# Changing an antibody interface with a TipAS domain, step by step

The target is a TipAS antibiotic-recognition domain-containing protein from Clostridium.

Target sequence: MCPLLYTNTNNKEKWGDINQETSEIFKGFAELRNSDPGSEEVQELVRRWQKYITDNFYTCTNEILSGLGLMYVEDERFKENLDKNGEGTAKLMAEAIKIYCSK

Starting antibody Fv, numbered sequentially along each chain: VH: QVKLVESGGGVVQPGRSLRLSCEASGFSSILFDNHWVRQAPGKGLEWVAVIWFPEGDKYYADSVKGRFTISRDNSKNTVFMQMDSLRAEDTAVYYCHRSHSPLLLRITYWGQGTLVTVSS VL: DIQMTQSPSTLSASVGDRVTITCRASQSIIDALAWYQQKAGKAPKLLIYKADDLDSGVPSRFSGSGSETDFTLTISSLQPDDVATYYCQQLLEYPLTFGQGTKVEIK

All structures here are computer models, and every effect on binding is predicted from them rather than measured.

## 1. Light L92R

Problem: What happens when light L92R puts a positive charge into CDR-L3?

Solution: The design is predicted to bind worse, so leucine stays. Light Leu92 rests against target Asn11, whereas arginine meets target Leu4. The antibody also shifts, and heavy Phe32 and Ser101 lose target Phe78 and Phe57. The cost may therefore lie well beyond the changed residue.

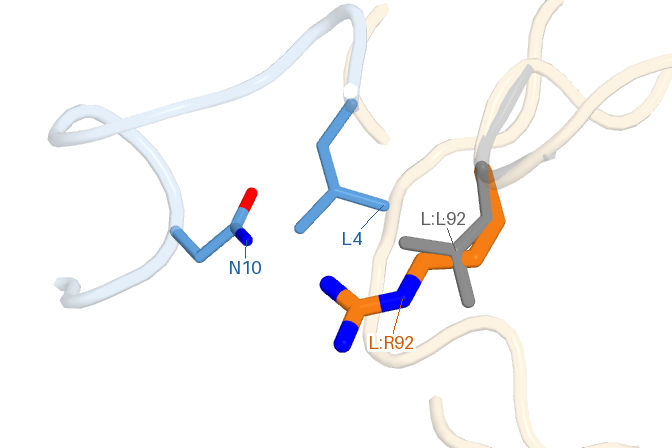
Light L92R near target Leu4 and Asn10, with the old binder laid onto the new pose, the old side chain gray, the new one orange and target residues blue. Throughout, dashed lines are the polar contacts of just the one model drawn; the text counts only contacts that most of the models share.

## 2. Heavy S101D

Problem: How does CDR-H3 respond to the acidic side chain of heavy S101D?

Solution: The modelled interface deteriorates, and the change is dropped. Heavy Ser101 lies against target Phe57, but aspartate only grazes target Leu5, and the antibody moves. A carboxylate is probably a poor neighbour for that aromatic surface.

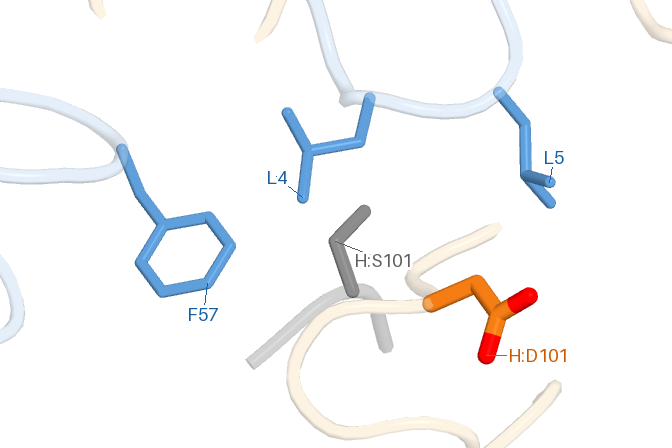
Heavy S101D with target Leu4, Leu5 and Phe57.

## 3. Light D55N

Problem: Light D55N removes a charge from CDR-L2 while preserving shape. What follows?

Solution: Predicted binding is about the same, and aspartate is retained. Light Asp55 forms a salt bridge with target Arg77, while asparagine finds no lasting partner. The bridge seems to add little, as can happen when water competes for both charges.

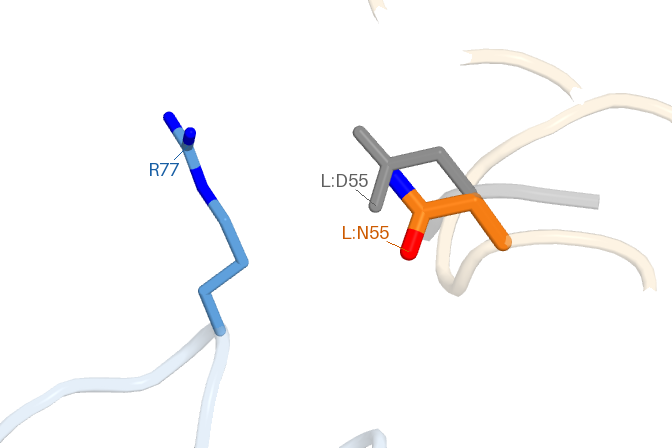
Light D55N with target Arg77.

## 4. Heavy L105W

Problem: What does heavy L105W do by adding a large ring system to CDR-H3?

Solution: It makes little predicted difference and is not kept. Heavy Leu105 has no consistent target contact here. Tryptophan reaches target Leu4 and Tyr6, but light Leu96 loses target Leu5, so the effects may offset each other.

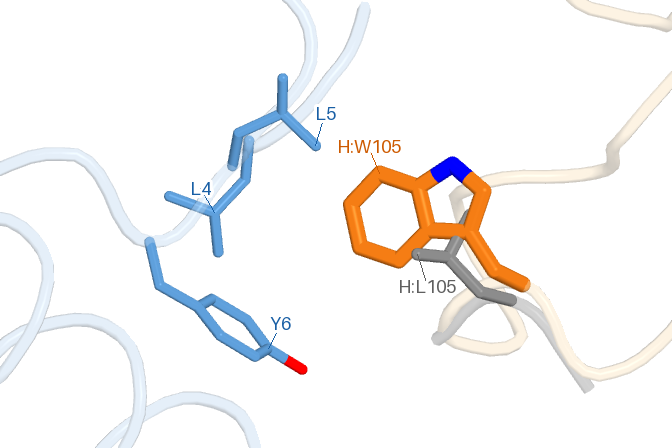
Heavy L105W with target Leu4, Leu5 and Tyr6.

## 5. Light A32L

Problem: Light A32L enlarges a nonpolar side chain in CDR-L1. How does the design fare?

Solution: The modelled interface improves, making this the best design so far. Light Ala32 has no stable reach to the target, while leucine packs against target Trp15. Covering that ring plausibly outweighs the losses, which include light Asp31's packing on the same tryptophan and light Tyr49's hydrogen bond to target Asn81.

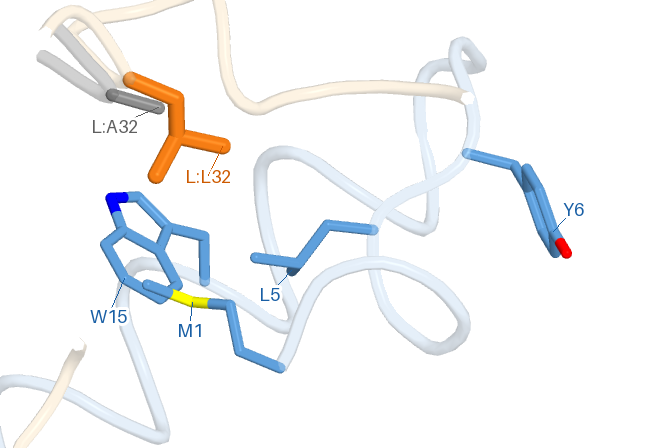
Light A32L with target Met1, Leu5, Tyr6 and Trp15.

## 6. Heavy L104E

Problem: What if heavy L104E swaps a hydrocarbon side chain in CDR-H3 for an acid?

Solution: The result is a predicted loss, so leucine remains. Heavy Leu104 touches target Trp15, whereas glutamate sits against target Phe26, where its charge is probably costly to bury. Nearby, heavy Pro102 loses its backbone hydrogen bond to target Tyr52, and heavy Leu103 leaves target Trp49.

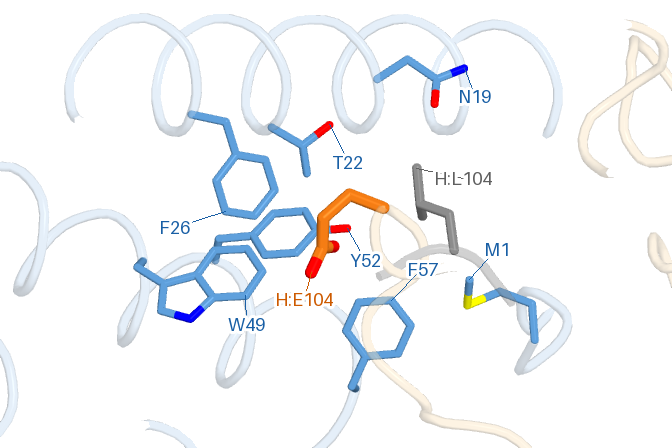
Heavy L104E with target residues including Thr22, Phe26, Trp49 and Tyr52.

## 7. Heavy L31A

Problem: Heavy L31A trims a CDR-H1 side chain to a methyl group. What is the effect?

Solution: The prediction holds roughly level, and the change is set aside. Heavy Leu31 leans on target Met71, while alanine merely brushes target Tyr58 and Leu68. Leucine's packing here appears to contribute little.

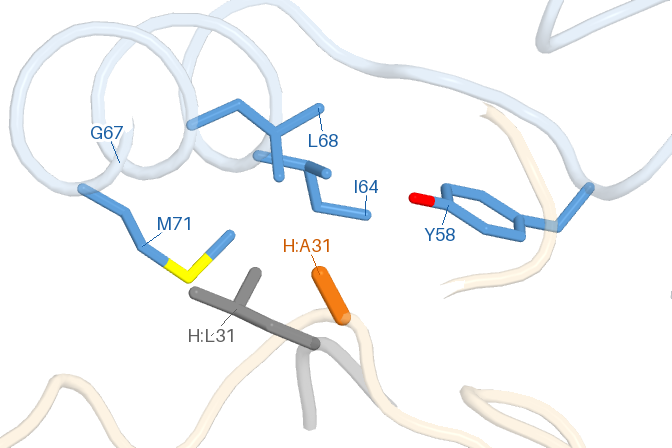
Heavy L31A with target Tyr58, Ile64, Gly67, Leu68 and Met71.

## 8. Light L32N

Problem: How does a polar amide of similar size, light L32N, compare with leucine in CDR-L1?

Solution: It is predicted to bind far worse and is discarded. Asparagine gives up leucine's packing against target Trp15 and hydrogen-bonds to target Thr9 and Asn10. The antibody repositions, losing heavy-chain contacts with target Trp49, Phe57 and Phe78. The new polar bonds apparently cannot replace this packing.

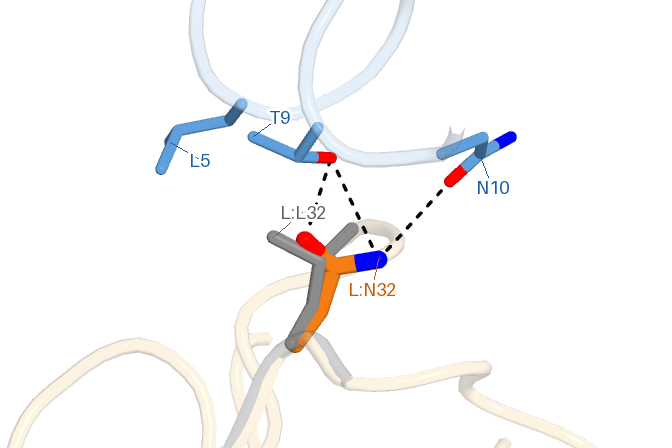
Light L32N with target Leu5, Thr9 and Asn10, the old binder laid onto the new pose.

## 9. Heavy T108D

Problem: Heavy T108D places a negative charge near the end of CDR-H3. What results?

Solution: Predicted binding worsens, so threonine stays. Aspartate preserves the backbone hydrogen bond to target Arg77 and adds a salt bridge to it. However, heavy Leu103 and Leu104 part from target Trp49 and Trp15, suggesting that the bridge comes at the expense of more valuable packing.

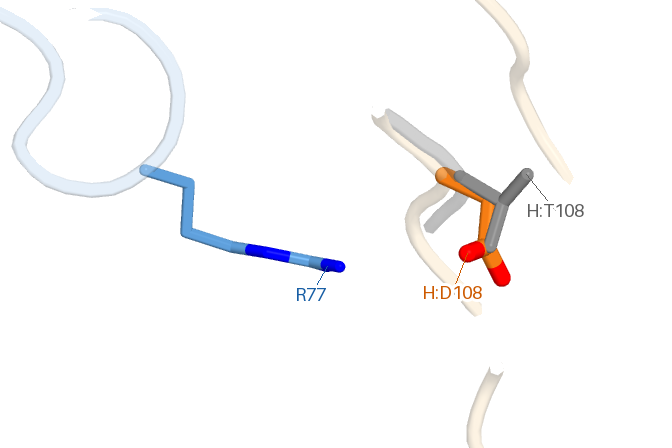
Heavy T108D with target Arg77.

## 10. Heavy L105Q

Problem: What happens when heavy L105Q makes this CDR-H3 position polar?

Solution: The modelled interface is essentially unchanged, and leucine is kept. Neither side chain holds on to the target. Together with step 4, this suggests a tolerant position in the loop's present arrangement.

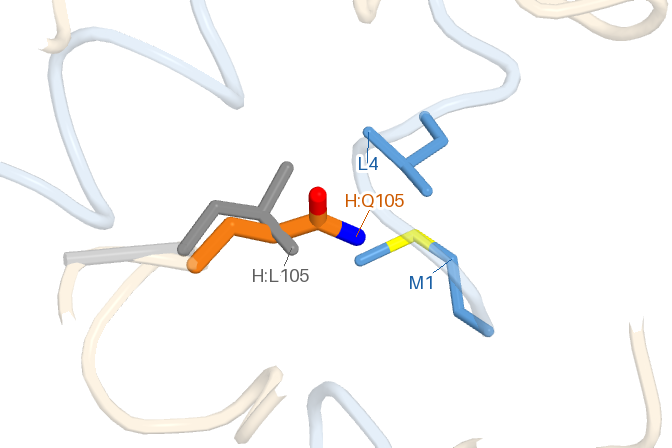
Heavy L105Q with target Met1 and Leu4.

## 11. Light L32Y

Problem: Light L32Y brings an aromatic ring into CDR-L1. How does it compare with leucine?

Solution: The predicted loss is large, and leucine remains. Tyrosine still packs against target Trp15 and even hydrogen-bonds to it, but the antibody shifts. Heavy Leu31, Phe32 and Ser101 lose target Met71, Phe78 and Phe57, respectively. Light position 32 seems to need a medium-sized nonpolar residue, with alanine too short, asparagine too polar and tyrosine too bulky.

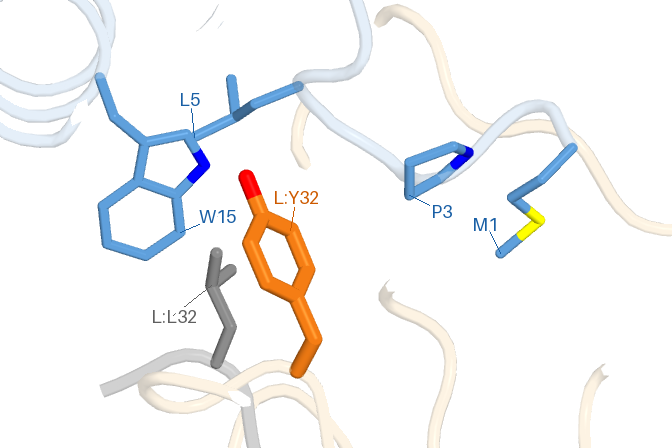
Light L32Y with target Met1, Pro3, Leu5 and Trp15.

## 12. Heavy W52R

Problem: What does heavy W52R do by trading a CDR-H2 ring for a flexible, charged chain?

Solution: The modelled interface deteriorates, so tryptophan stays. Heavy Trp52 has no persistent target contact in the best design so far, and arginine only skims target Met1, Cys2 and Tyr6. Yet heavy Pro102 loses its hydrogen bond to target Tyr52, and heavy Leu103 loses target Trp49. Tryptophan may help indirectly by supporting CDR-H3.

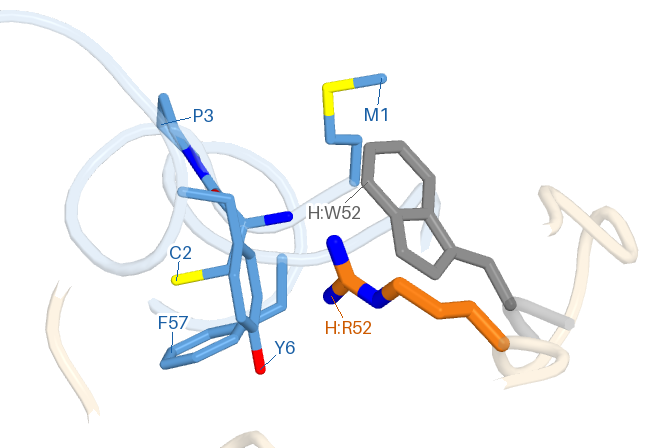
Heavy W52R with target Met1, Cys2, Pro3, Tyr6 and Phe57.

## 13. Heavy L31Y

Problem: Heavy L31Y brings an aromatic ring into CDR-H1. What is the outcome?

Solution: This is a predicted gain, carried forward alongside light A32L. Tyrosine keeps leucine's contact with target Met71 and extends over Ile64, Gly67 and Leu68 on the same target helix. Glycine leaves room on a helix surface for a flat ring, which may explain why tyrosine helps where leucine and alanine are about equal.

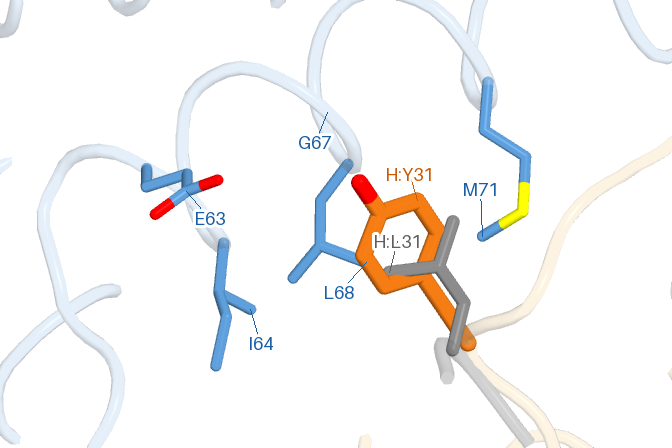
Heavy L31Y with target Glu63, Ile64, Gly67, Leu68 and Met71.

## 14. Heavy P102M

Problem: What follows when heavy P102M replaces a CDR-H3 proline with a longer nonpolar residue?

Solution: The design is predicted to bind worse, and proline is retained. Methionine still meets target Trp49, Ile53 and Tyr58, but lacks proline's contact with target Phe57 and its backbone hydrogen bond to target Tyr52. Heavy Leu103 also moves from target Phe26 and Trp49 to Trp15 and Ile18. Proline's rigidity probably helps shape the loop.

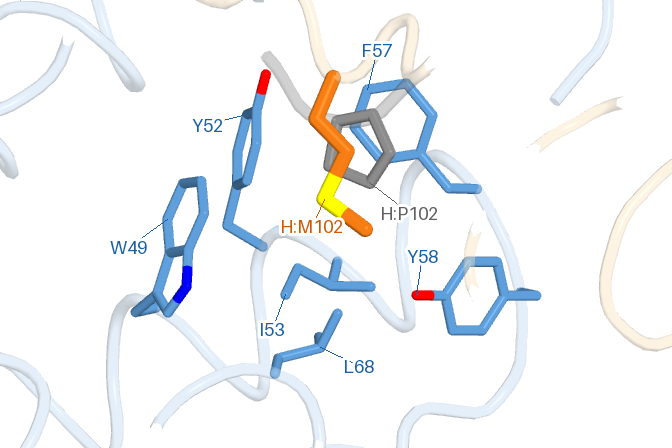
Heavy P102M with target Trp49, Tyr52, Ile53, Phe57, Tyr58 and Leu68.

## 15. Light K50D

Problem: Light K50D reverses a charge in CDR-L2. How does the interface respond?

Solution: A predicted loss leaves lysine in place. Light Lys50 lies along target Trp15 and hydrogen-bonds to target Asn19, and aspartate sustains neither interaction. Lost reach may matter as much as reversed charge.

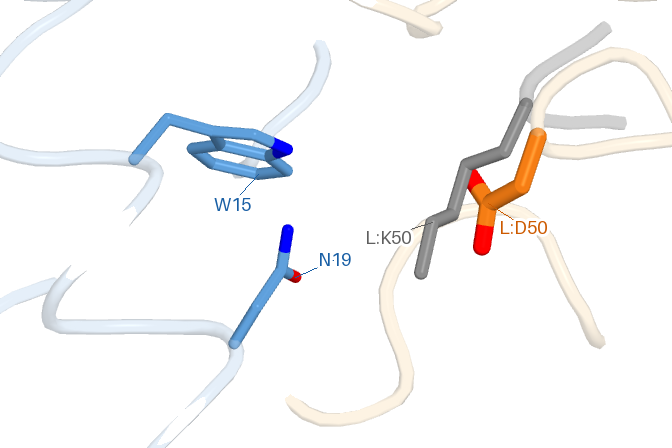
Light K50D with target Trp15 and Asn19.

## 16. Heavy P54M

Problem: What does a proline-to-methionine change, heavy P54M, do in CDR-H2?

Solution: Modelled binding worsens, and the change is dropped. Methionine keeps proline's contact with target Tyr58 and adds target Ile64, but heavy Phe53 loses that isoleucine. The new contact seems only to replace a neighbour's, perhaps while loosening the loop.

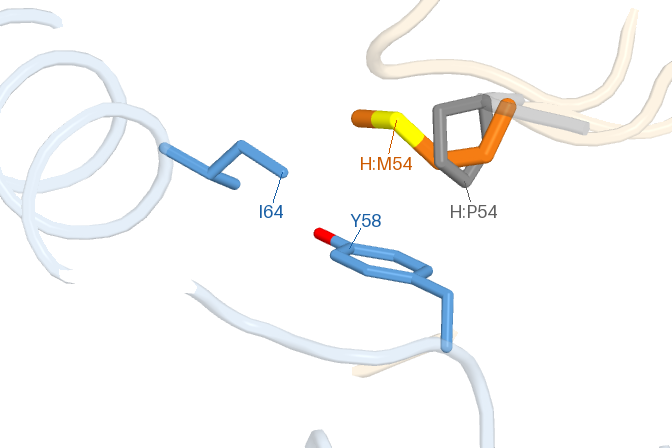
Heavy P54M with target Tyr58 and Ile64.

## 17. Heavy L103G

Problem: Heavy L103G removes a side chain from the middle of CDR-H3. What happens?

Solution: The design is predicted to bind better and becomes the best design so far. Heavy Leu103 had packed among target Phe26, Trp49, Phe78 and Leu82. With glycine there, heavy Leu105 moves onto target Phe26 and Phe78, and glycine's backbone takes over the hydrogen bond to target Tyr52 from heavy Pro102. Glycine's flexibility plausibly lets the loop fill this hydrophobic pocket more comfortably with a different leucine.

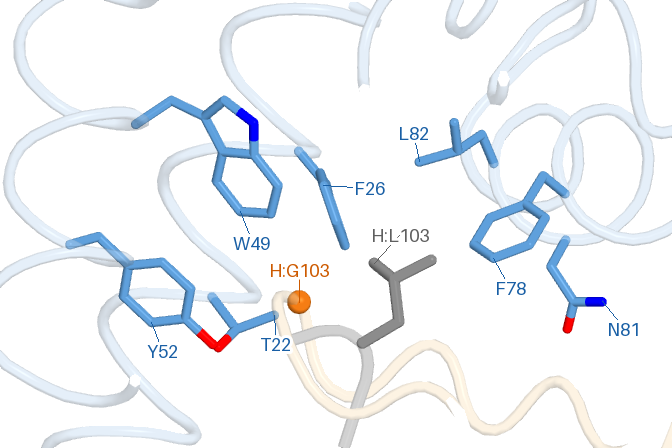
Heavy L103G with target residues including Phe26, Trp49, Tyr52, Phe78 and Leu82.

## 18. Heavy I107Y

Problem: How does heavy I107Y fare, exchanging a branched CDR-H3 side chain for a ring?

Solution: The modelled interface deteriorates, so isoleucine stays. Both residues contact target Arg77 and Phe78, but tyrosine misses target Asn81, and heavy Trp52 loses its contact with target Tyr6. The compact isoleucine probably fits this helix surface better.

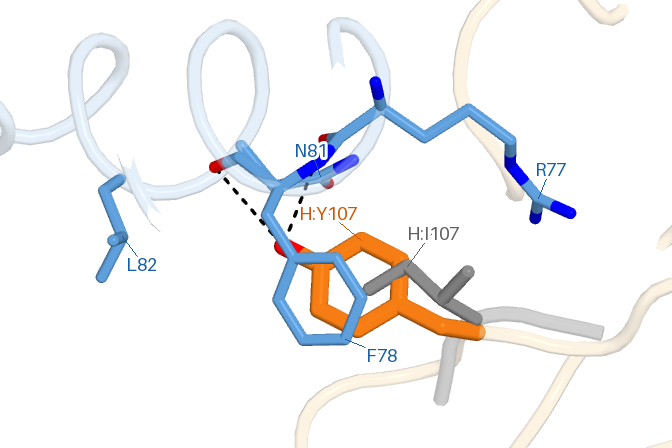
Heavy I107Y with target Arg77, Phe78, Asn81 and Leu82.

## What this target wants from a binder

The best design overall combines light A32L with heavy L31Y/L103G. It is predicted to bind far better than the start, and its interface is modelled with confidence.

Final sequence: VH: QVKLVESGGGVVQPGRSLRLSCEASGFSSIYFDNHWVRQAPGKGLEWVAVIWFPEGDKYYADSVKGRFTISRDNSKNTVFMQMDSLRAEDTAVYYCHRSHSPGLLRITYWGQGTLVTVSS VL: DIQMTQSPSTLSASVGDRVTITCRASQSIIDLLAWYQQKAGKAPKLLIYKADDLDSGVPSRFSGSGSETDFTLTISSLQPDDVATYYCQQLLEYPLTFGQGTKVEIK

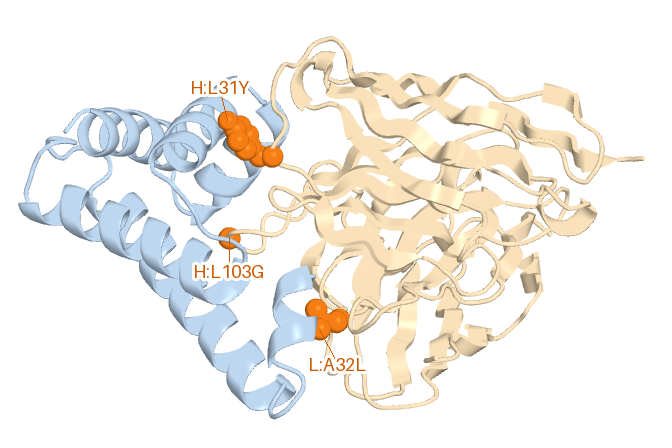
The whole final complex, with the target pale blue, the binder pale orange and side chains that differ from the start as orange spheres.

The predictions favor a CDR-H3 that fits the target's aromatic, largely nonpolar pocket. Heavy Pro102 rests on target Ile53, Phe57 and Tyr58, while heavy Gly103 offers its backbone to target Tyr52. Aliphatic side chains follow: heavy Leu104 against target Trp15, heavy Leu105 against target Phe26, Phe78 and Leu82, and heavy Ile107 against target Arg77, Phe78 and Asn81. The earlier tolerance of heavy position 105 may not hold once it occupies the pocket.

Around this loop, the models favor a tyrosine ring at heavy 31 along the target helix from Ile64 to Met71, with heavy Trp52 and Pro54 preserved. Target Trp15 is best served by a medium-sized nonpolar residue at light 32 and the long lysine at light 50.

The predictions argue against acids at heavy 101, 104 and 108 or light 50, arginine at heavy 52 or light 92, methionine in place of heavy Pro54 or Pro102, and tyrosine at light 32 or heavy 107. They also disfavor gaining a hydrogen bond or salt bridge at the cost of packing on the target's aromatic residues.